Mutations in a nanobody designed against an Ectothiorhodospiraceae antitoxin

The target is a toxin-antitoxin system antitoxin component family protein from Ectothiorhodospiraceae.

Target sequence: MKMESQSELGAELAYYLGDLESRELVALQWGDWAALHRLTEQGVAARHAARMRSRVSASVFDRCVMPRTTLQSKAPSARLSTLQSERAVRVAHIYALATRAFGDRDRGSAWLQRANAALDGNAPSDLLTNEAGARCIEQLLGRLEHGVAA

Starting nanobody (VHH), numbered sequentially along the chain: QVQLVESGGGLVQAGDSLRLACAASGITSDDYWMGWFRQAPGKEREYIARIALSNGRAYYADSVKGRYTISRDNAKNTAYLQMNSLKPEDTANYYCAAIDLYRLPLSESDFEYWGQGTQVTVSS

Folding the sequences together gives this model.
């Protein structure tokens, strides 16, 4: 089973997305799809997005989730749109996966920002502007964790 | 001028344990994956495990989970492979390898540096 790996992922998601209700934290930790769906429909609070922006690269957040000026115009309790919330969760998920794969946040973040030959010289973070790019990065991180082919 | 030297191989009985070491020299940072591979006679080289020297994050091939443990001594730039409950089918030449931490070790050909190998023979 993936219990330890899933627990690590949940803790990192909470680190990036902030103090959520206990049920939301458990949902993030264990991949409860119904609760995650409700979170993005309800909307991530702007204070959690601001926390995330301070914890990922600001340029990645601004390109992939929402512009800085848009975030700054919101009261902390204001809810992001469904689309902005999905983007925030997506970026947080990739950062959490990278932290898990490399064993610490600094090395995970560094890998996400370095040019990579497997991506035609792009940094992984350059691909986080859409779902297809995020899935590509997820697949690379999964390969990093699961083995070395002959 | 990175060099990897394996040690600790030898002849043991089935059920025994053995610890291999791989000492790295010529490196200037601990941002490396260090890994172990083995090659039984007439077979392709097989991935076993790898560890990040910097923080000890480790991964294992399914074939050795539960029996082998990889560890490191960061101060000595050395990776260790503890092999328990050895079986005759573990008989192989065991190789240490290394790659820059931020490269993708997706296949054995991605590893940049290799040791000469150390033989492990498990008799029944």
């Amino acid at each position: 089973m993936k219990m330890e790996s899933q627990s690590e992922l949940g803790a990192e998601l909470a680190y990036y997305l902030g103090d959520l209700e206990s049920r939301e934290l458990v949902a993030l930790q264990w991949g409860d799809w119904a609760a995650l769906h409700r979170l993005t429909e309800q909307g991530v609070a702007a204070r959690h997005a601001a926390r995330m922006r301070s914890r990922v690269s600001a340029s990645v957040f601004d390109r992939c989730v929402m512009p800085r000026t848009t975030l700054q115009s919101k009261a902390p309790s204001a809810r992001l749109s469904t689309l902005q919330s999905e983007r925030a969760v997506r970026v947080a998920h990739i950062y959490a996966l990278a932290t898990r794969a490399f064993g610490d946040r600094d090395r995970g973040s560094a890998w996400l920002q370095r040019a990579n030959a497997a991506l035609d010289g792009n940094a992984p973070s350059d691909l986080l502007t859409n779902e297809a790019g995020a899935r590509c990065i997820e697949q690379l991180l999964g390969r990093l964790e699961h083995g070395v082919a002959a | 001028q990175v060099q990897l030297v394996e040690s600790g191989g030898g002849l043991v009985q089935a059920g025994d344990s053995l610890r291999l070491a791989c000492a790295a020299s010529g490196i200037t940072s601990d941002d490396y994956w260090m890994g172990w591979f083995r090659q039984a006679p007439g077979k392709e080289r097989e991935y076993i495990a790898r560890i990040a020297l910097s923080n000890g994050r480790a991964y294992y091939a399914d074939s050795v989970k539960g029996r082998y443990t990889i560890s490191r001594d960061n101060a000595k730039n050395t990776a260790y492979l503890q092999m328990n409950s050895l079986k005759p089918e573990d008989t192989a030449n065991y190789y240490c390898a290394a790659i820059d931490l931020y490269r993708l070790p997706l296949s054995e050909s991605d590893f940049e540096y290799w040791g000469q190998g150390t033989q492990v023979t498990v008799s029944s």

All structures and binding effects described here are computed, and none has been measured.

(1) Y102H, in the binder's CDR3, greatly decreases predicted affinity relative to the starting design, which serves as the template. The tyrosine lies against target R107, A110, W111 and R114, whereas the histidine mutant cannot be placed reliably on the target. A large aromatic ring suits a surface of tryptophan and arginine side chains, and the smaller, more polar imidazole probably covers it less well.

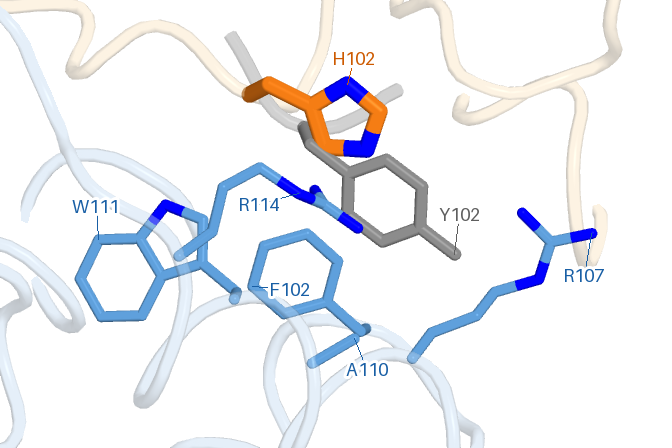
Y102H beside target F102, R107, A110, W111 and R114, with the old side chain in gray, the new one in orange and target residues in blue. Throughout, dashed lines are the polar contacts of just the one model drawn; some don't hold up in repeat predictions, and the text doesn't count them.

(2) The CDR3 double mutant Y102N and F111Y is far inferior by the score. It replaces the ring that meets target R107, A110, W111 and R114 with a short amide, and adds a hydroxyl where binder F111 touches target V148. No dependable complex emerges. Loss of the tyrosine is a plausible cause given mutant 1, but the two effects are not separated.

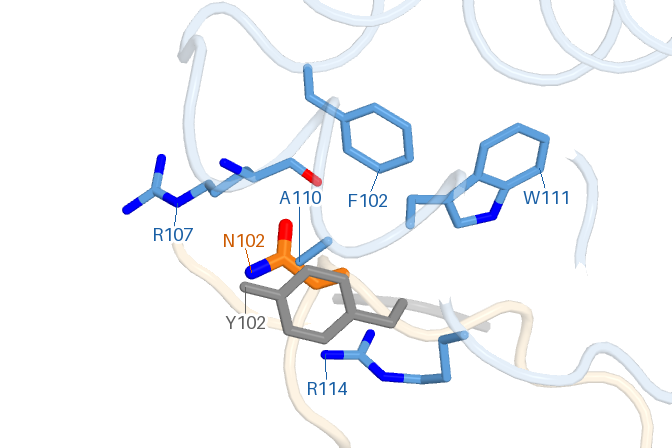
Y102N with target F102, R107, A110, W111 and R114.

(3) With Y59N in CDR2, the nanobody is much less likely to bind, by the model. Binder Y59 hydrogen-bonds to the backbone of target A101 and rests against target E145, while the mutant's binding mode is uncertain. Asparagine can also form hydrogen bonds, but it is probably too short to reach the same backbone, and it has no ring to pack.

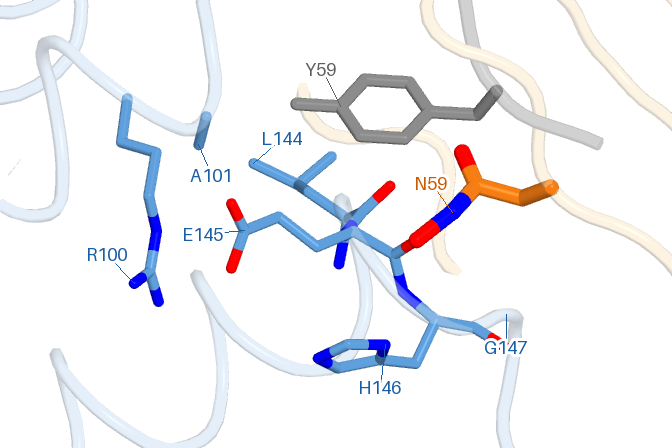
Y59N with target R100, A101 and L144 through G147.

(4) The calculation strongly disfavors S54T in CDR2. The template's serine forms a hydrogen bond with target R107, and the threonine mutant yields no trustworthy pose. Because threonine keeps the hydroxyl, that contact alone does not explain the result. Branching close to the backbone may fit this loop poorly.

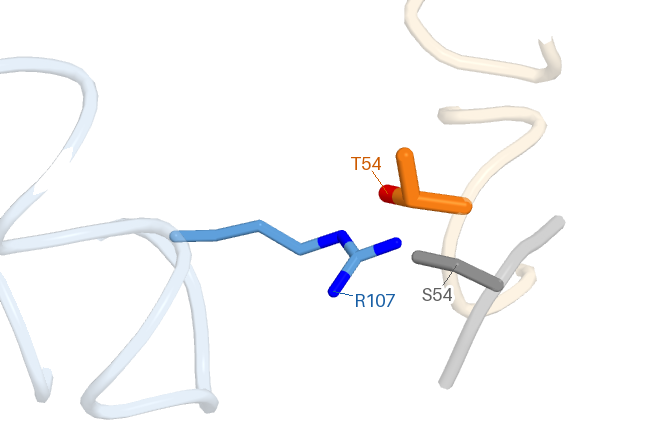
S54T next to target R107.

(5) D100T and L101G, made together in CDR3, are predicted to be very harmful. Binder D100 only grazes target R114, while binder L101 sits against target F102 and R107. The mutant has no well-defined position on the target. Glycine removes a hydrophobic side chain and may loosen the loop, although loss of the aspartate's charge could also contribute.

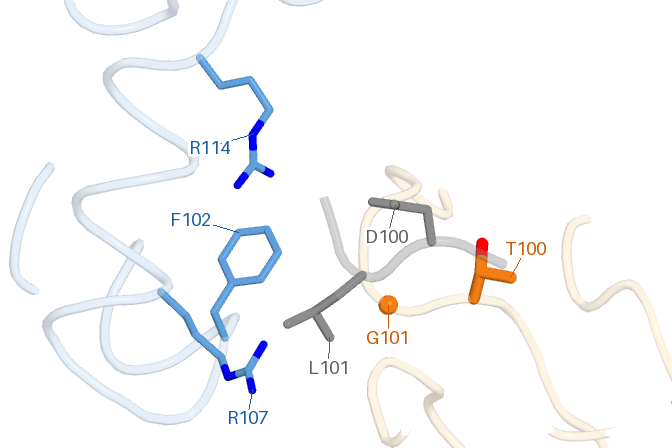
L101G and D100T with target F102, R107 and R114.

(6) Predicted affinity decreases sharply with L106W in CDR3. The leucine contacts target R143, and its backbone hydrogen-bonds to the backbone of target A149. With tryptophan, the model does not settle on a complex. The bulky indole may be hard to accommodate where the two main chains run so close together.

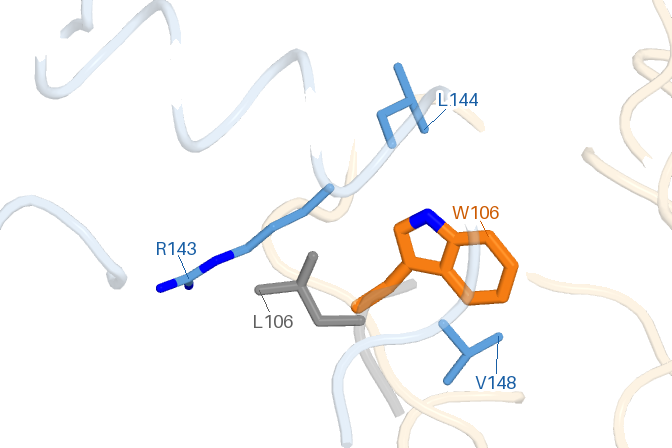
L106W with target R143, L144 and V148.

(7) N55M, in CDR2, is superior by the score and is carried forward in the template. The asparagine hydrogen-bonds to target D104 and to the backbone of target F102. Methionine gives up both bonds and instead packs against that phenylalanine. Farther away, binder S107 and E108 gain contacts with target A149 and A150, respectively. A flexible nonpolar side chain may suit this spot because it covers surface without the cost of stripping water from an amide, and the new CDR3 contacts may help too.

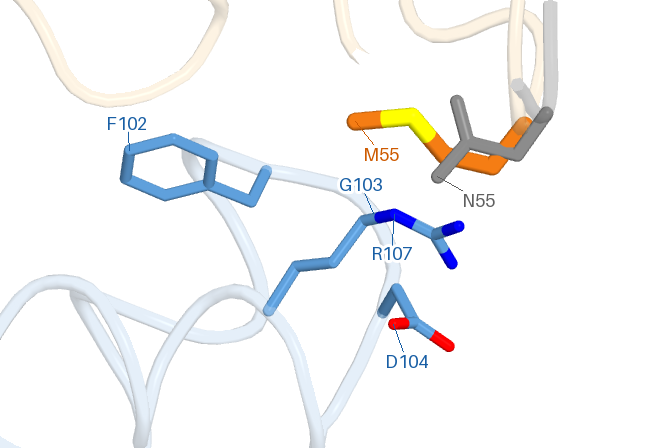
N55M with target F102, G103, D104 and R107.

(8) On the new template, L101M in CDR3 is strongly disfavored by the calculation. The leucine packs against target F102 and R107, and no reliable arrangement is found with methionine. Both residues are hydrophobic and similar in size, which suggests that the site depends on leucine's branched shape as well as its nonpolar character.

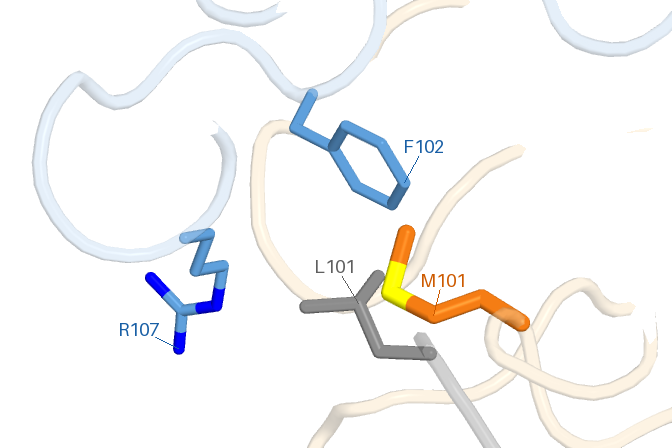
L101M beside target F102 and R107.

(9) Y102D makes binding far less likely, by the model. The binder loses the ring that spans target R107, A110, W111 and R114, and its placement becomes uncertain. Although aspartate could in principle pair with either arginine, a short charged group appears to be no substitute for broad aromatic packing.

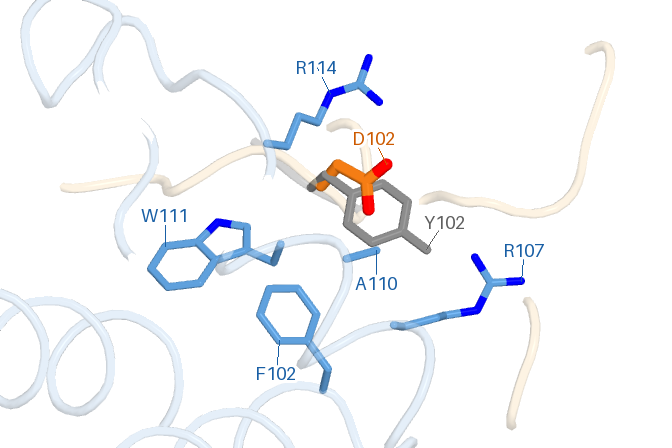
Y102D with target F102, R107, A110, W111 and R114.

(10) Y102H, now on the template carrying M55, is again far inferior by the score. The tyrosine's contacts with target R107, A110, W111 and R114 give way to a poorly defined complex. The change in CDR2 does not seem to relieve the binder's dependence on this CDR3 ring.

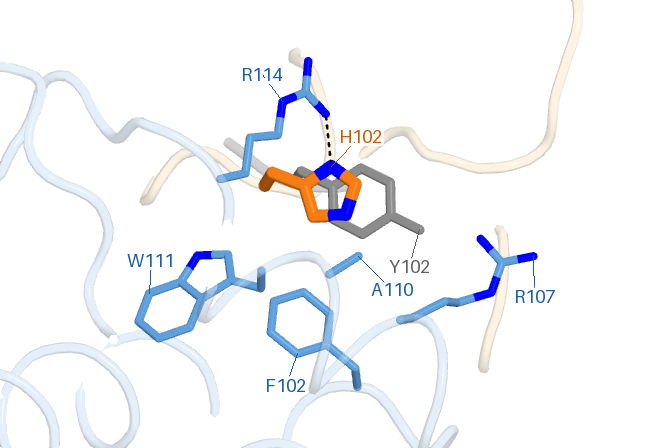
Y102H among target F102, R107, A110, W111 and R114.

(11) Predicted affinity decreases with Y59F in CDR2. Phenylalanine still lies against target E145, but loses the tyrosine's packing on target A101 and its hydrogen bond to that residue's backbone. The salt bridge from binder R57 to target E8 also disappears. The penalty is milder than that of Y59N on the earlier template, suggesting that the ring and the hydroxyl each contribute.

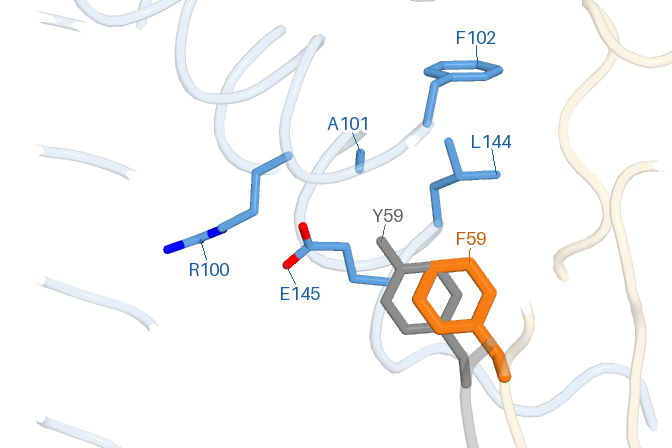
Y59F with target R100, A101, F102, L144 and E145.

(12) Combining D31S in CDR1 with L101A in CDR3 is predicted to be highly harmful. In the template, binder D31 forms a salt bridge with target R107, and binder L101 contacts both that arginine and target F102. The mutant cannot be positioned with confidence. Charge pairing and nonpolar bulk are removed together, so either loss, or both, may be responsible.

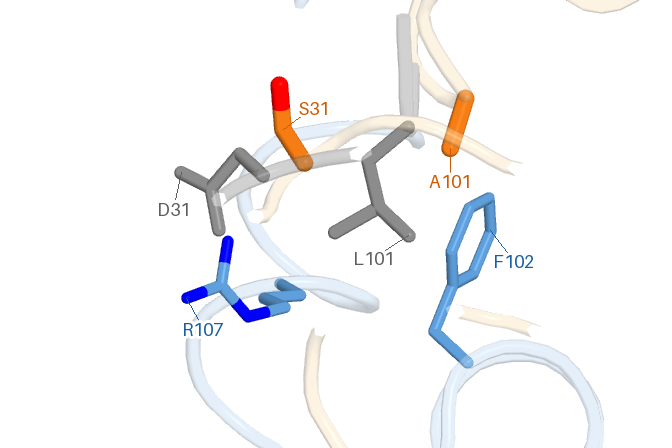
L101A and D31S with target F102 and R107.

(13) The single mutation D31I is heavily disfavored by the calculation. Isoleucine cannot reproduce the aspartate's salt bridge to target R107, and no convincing complex is obtained. With no accompanying mutation, this result supports a role for negative charge at this CDR1 position, though isoleucine's bulk could matter as well.

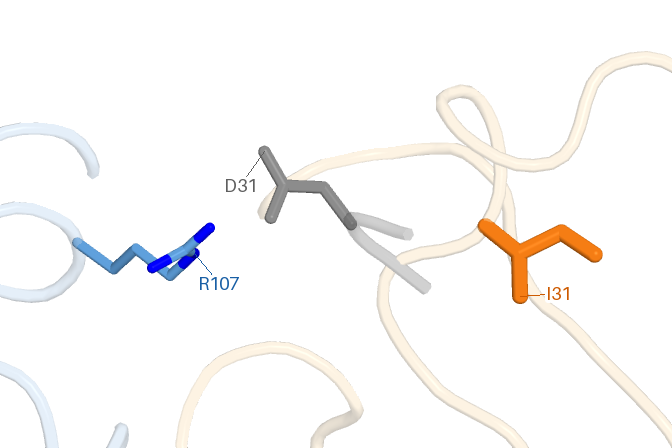
D31I near target R107, with the mutant laid onto the earlier design's pose.

(14) S54K in CDR2 increases predicted affinity and joins N55M in the template. The serine's hydrogen bond to target R107 is replaced by lysine packing against the same arginine, which brings two positive charges close together. Binder M55 also shifts its contact from target F102 to target D104. Packing by the long, unbranched chain may outweigh the repulsion, but the contacts explain the gain only in part. Set beside S54T, the result suggests that shape matters more here than a hydroxyl.

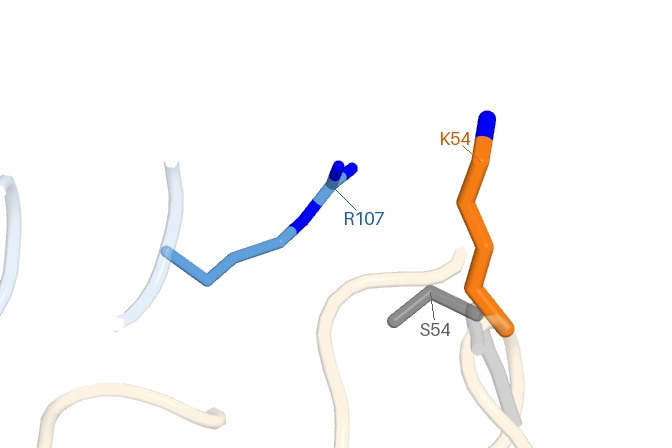
S54K next to target R107.

(15) The CDR3 pair P105F and F111Y is favored by the calculation, and both mutations enter the template. Proline only brushes target L144, G147 and V148, whereas phenylalanine packs against target A118 and L140. Binder F111 contacts target V148, but its tyrosine replacement has no persistent partner on the target. Elsewhere, binder D100 gains a salt bridge with target R114, and binder L104 and L106 gain contacts with target L119 and L144, respectively. Binder W33 loses target L144, and the binder's framework residues F37 and Y47 lose target V148. Fuller CDR3 packing on a hydrophobic patch plausibly outweighs these losses, although neither mutation can be credited alone.

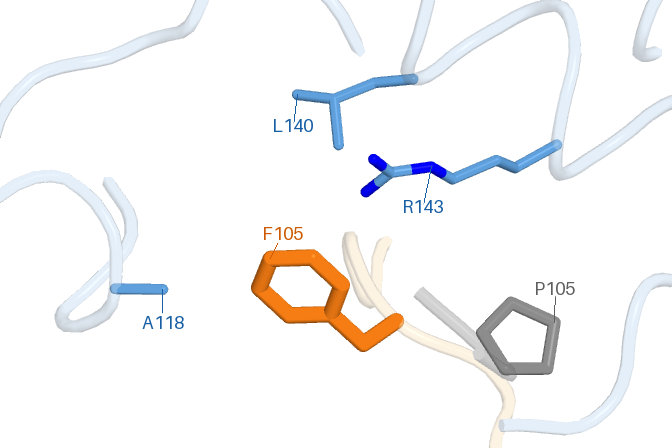
P105F with target A118, L140 and R143, with the old binder laid onto the new pose.

(16) A mutant carrying R50H and Y59H, both in CDR2, is much less likely to bind, by the model. Binder R50 and Y59 hydrogen-bond to the target backbone at L144 and A101, respectively, and the tyrosine also touches target E145. The double histidine mutant gives no reliable binding geometry. The shorter side chains may fail to reach these backbone groups, but their individual effects are unresolved.

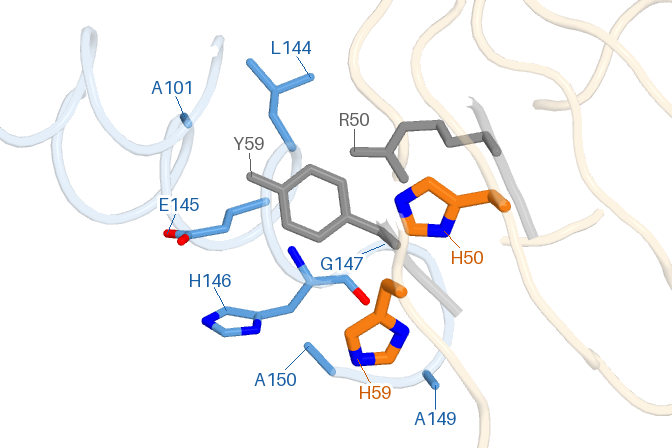
Y59H and R50H with target A101, L144 through G147, A149 and A150.

(17) R50Q in CDR2 together with L101W in CDR3 is far inferior by the score. Glutamine retains the hydrogen bond to the backbone of target L144, and tryptophan keeps the contacts with target F102 and R107 while adding target W111. Binder W33 regains target L144, binder Y59 gains a hydrogen bond to the backbone of target R100, and binder Y102 gains a backbone hydrogen bond to target W111. However, Y102 no longer packs against target R107 and A110, and the salt bridge from binder D100 to target R114 is lost. The indole may displace its CDR3 neighbors from more valuable contacts, though a cost from R50Q cannot be excluded.

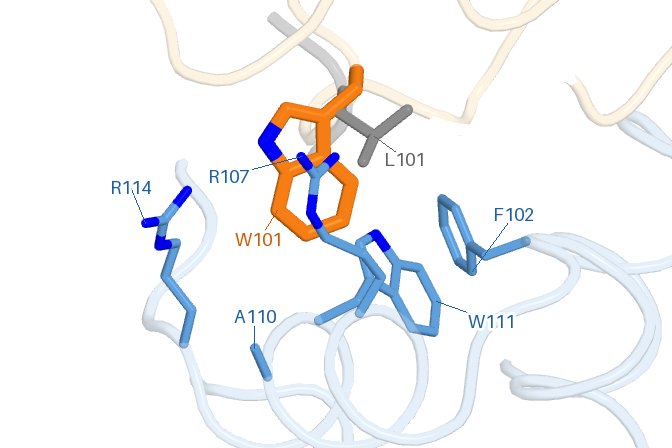
L101W with target F102, R107, A110, W111 and R114.

(18) R50W in CDR2 is predicted to be severely harmful. The arginine's hydrogen bond to the backbone of target L144 has no identifiable counterpart, since the mutant's placement is uncertain. A rigid, bulky ring probably cannot follow the path of a slender polar side chain to that backbone.

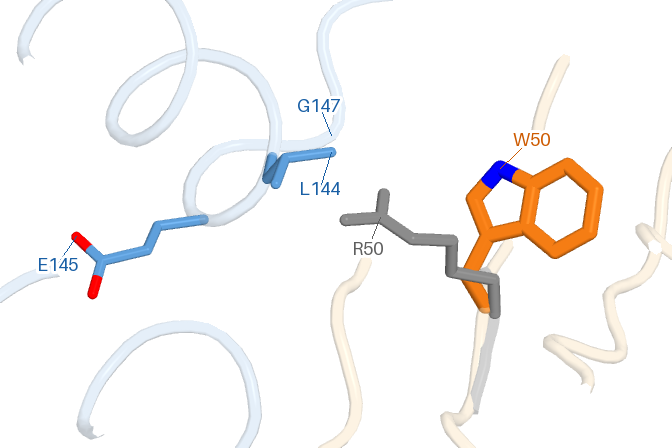
R50W near target L144, E145 and G147, with the mutant laid onto the earlier design's pose.

The best design overall is mutant 15, which carries S54K, N55M, P105F and F111Y. It is far superior to the starting design by the score, and its interface is predicted with moderate confidence.

Final sequence: QVQLVESGGGLVQAGDSLRLACAASGITSDDYWMGWFRQAPGKEREYIARIALKMGRAYYADSVKGRYTISRDNAKNTAYLQMNSLKPEDTANYYCAAIDLYRLFLSESDYEYWGQGTQVTVSS

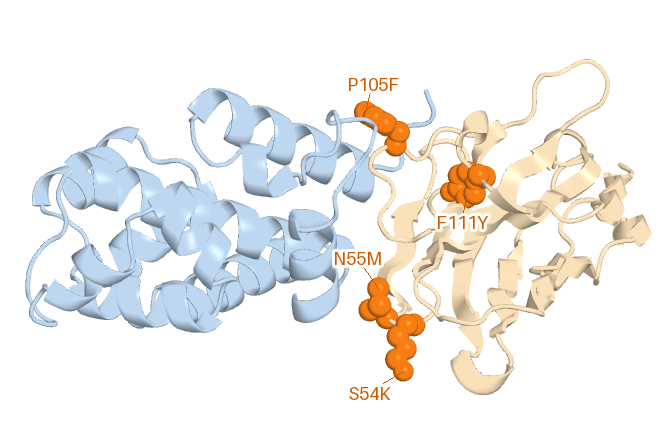
The whole final complex, with the target in pale blue, the binder in pale orange and the side chains that differ from the start as orange spheres.

The predictions favor a binder that surrounds target F102, R107 and W111 with closely fitting side chains. In CDR3, this means leucine at binder position 101 and tyrosine at 102. Acidic binder residues complement the nearby arginines: in the final model, D30 and D31 pair with target R107, and D100 pairs with target R114. In CDR2, the calculation favors keeping R50 and Y59, which reach the target backbone with hydrogen-bond donors. Binder W33 and R57 also contact target F102, but are not tested by mutation.

Predicted gains come from long, flexible side chains at binder positions 54 and 55, namely lysine and methionine, and from the F105 and Y111 pair, which places an aromatic ring on target A118 and L140. The predictions disfavor smaller polar residues at binder positions 59 and 102, removal of the Y59 hydroxyl or the D31 charge, and tryptophan at 50 or 106. Even the conservative S54T and L101M are strongly disfavored, so chemical similarity alone is a poor guide to what this modelled interface accepts.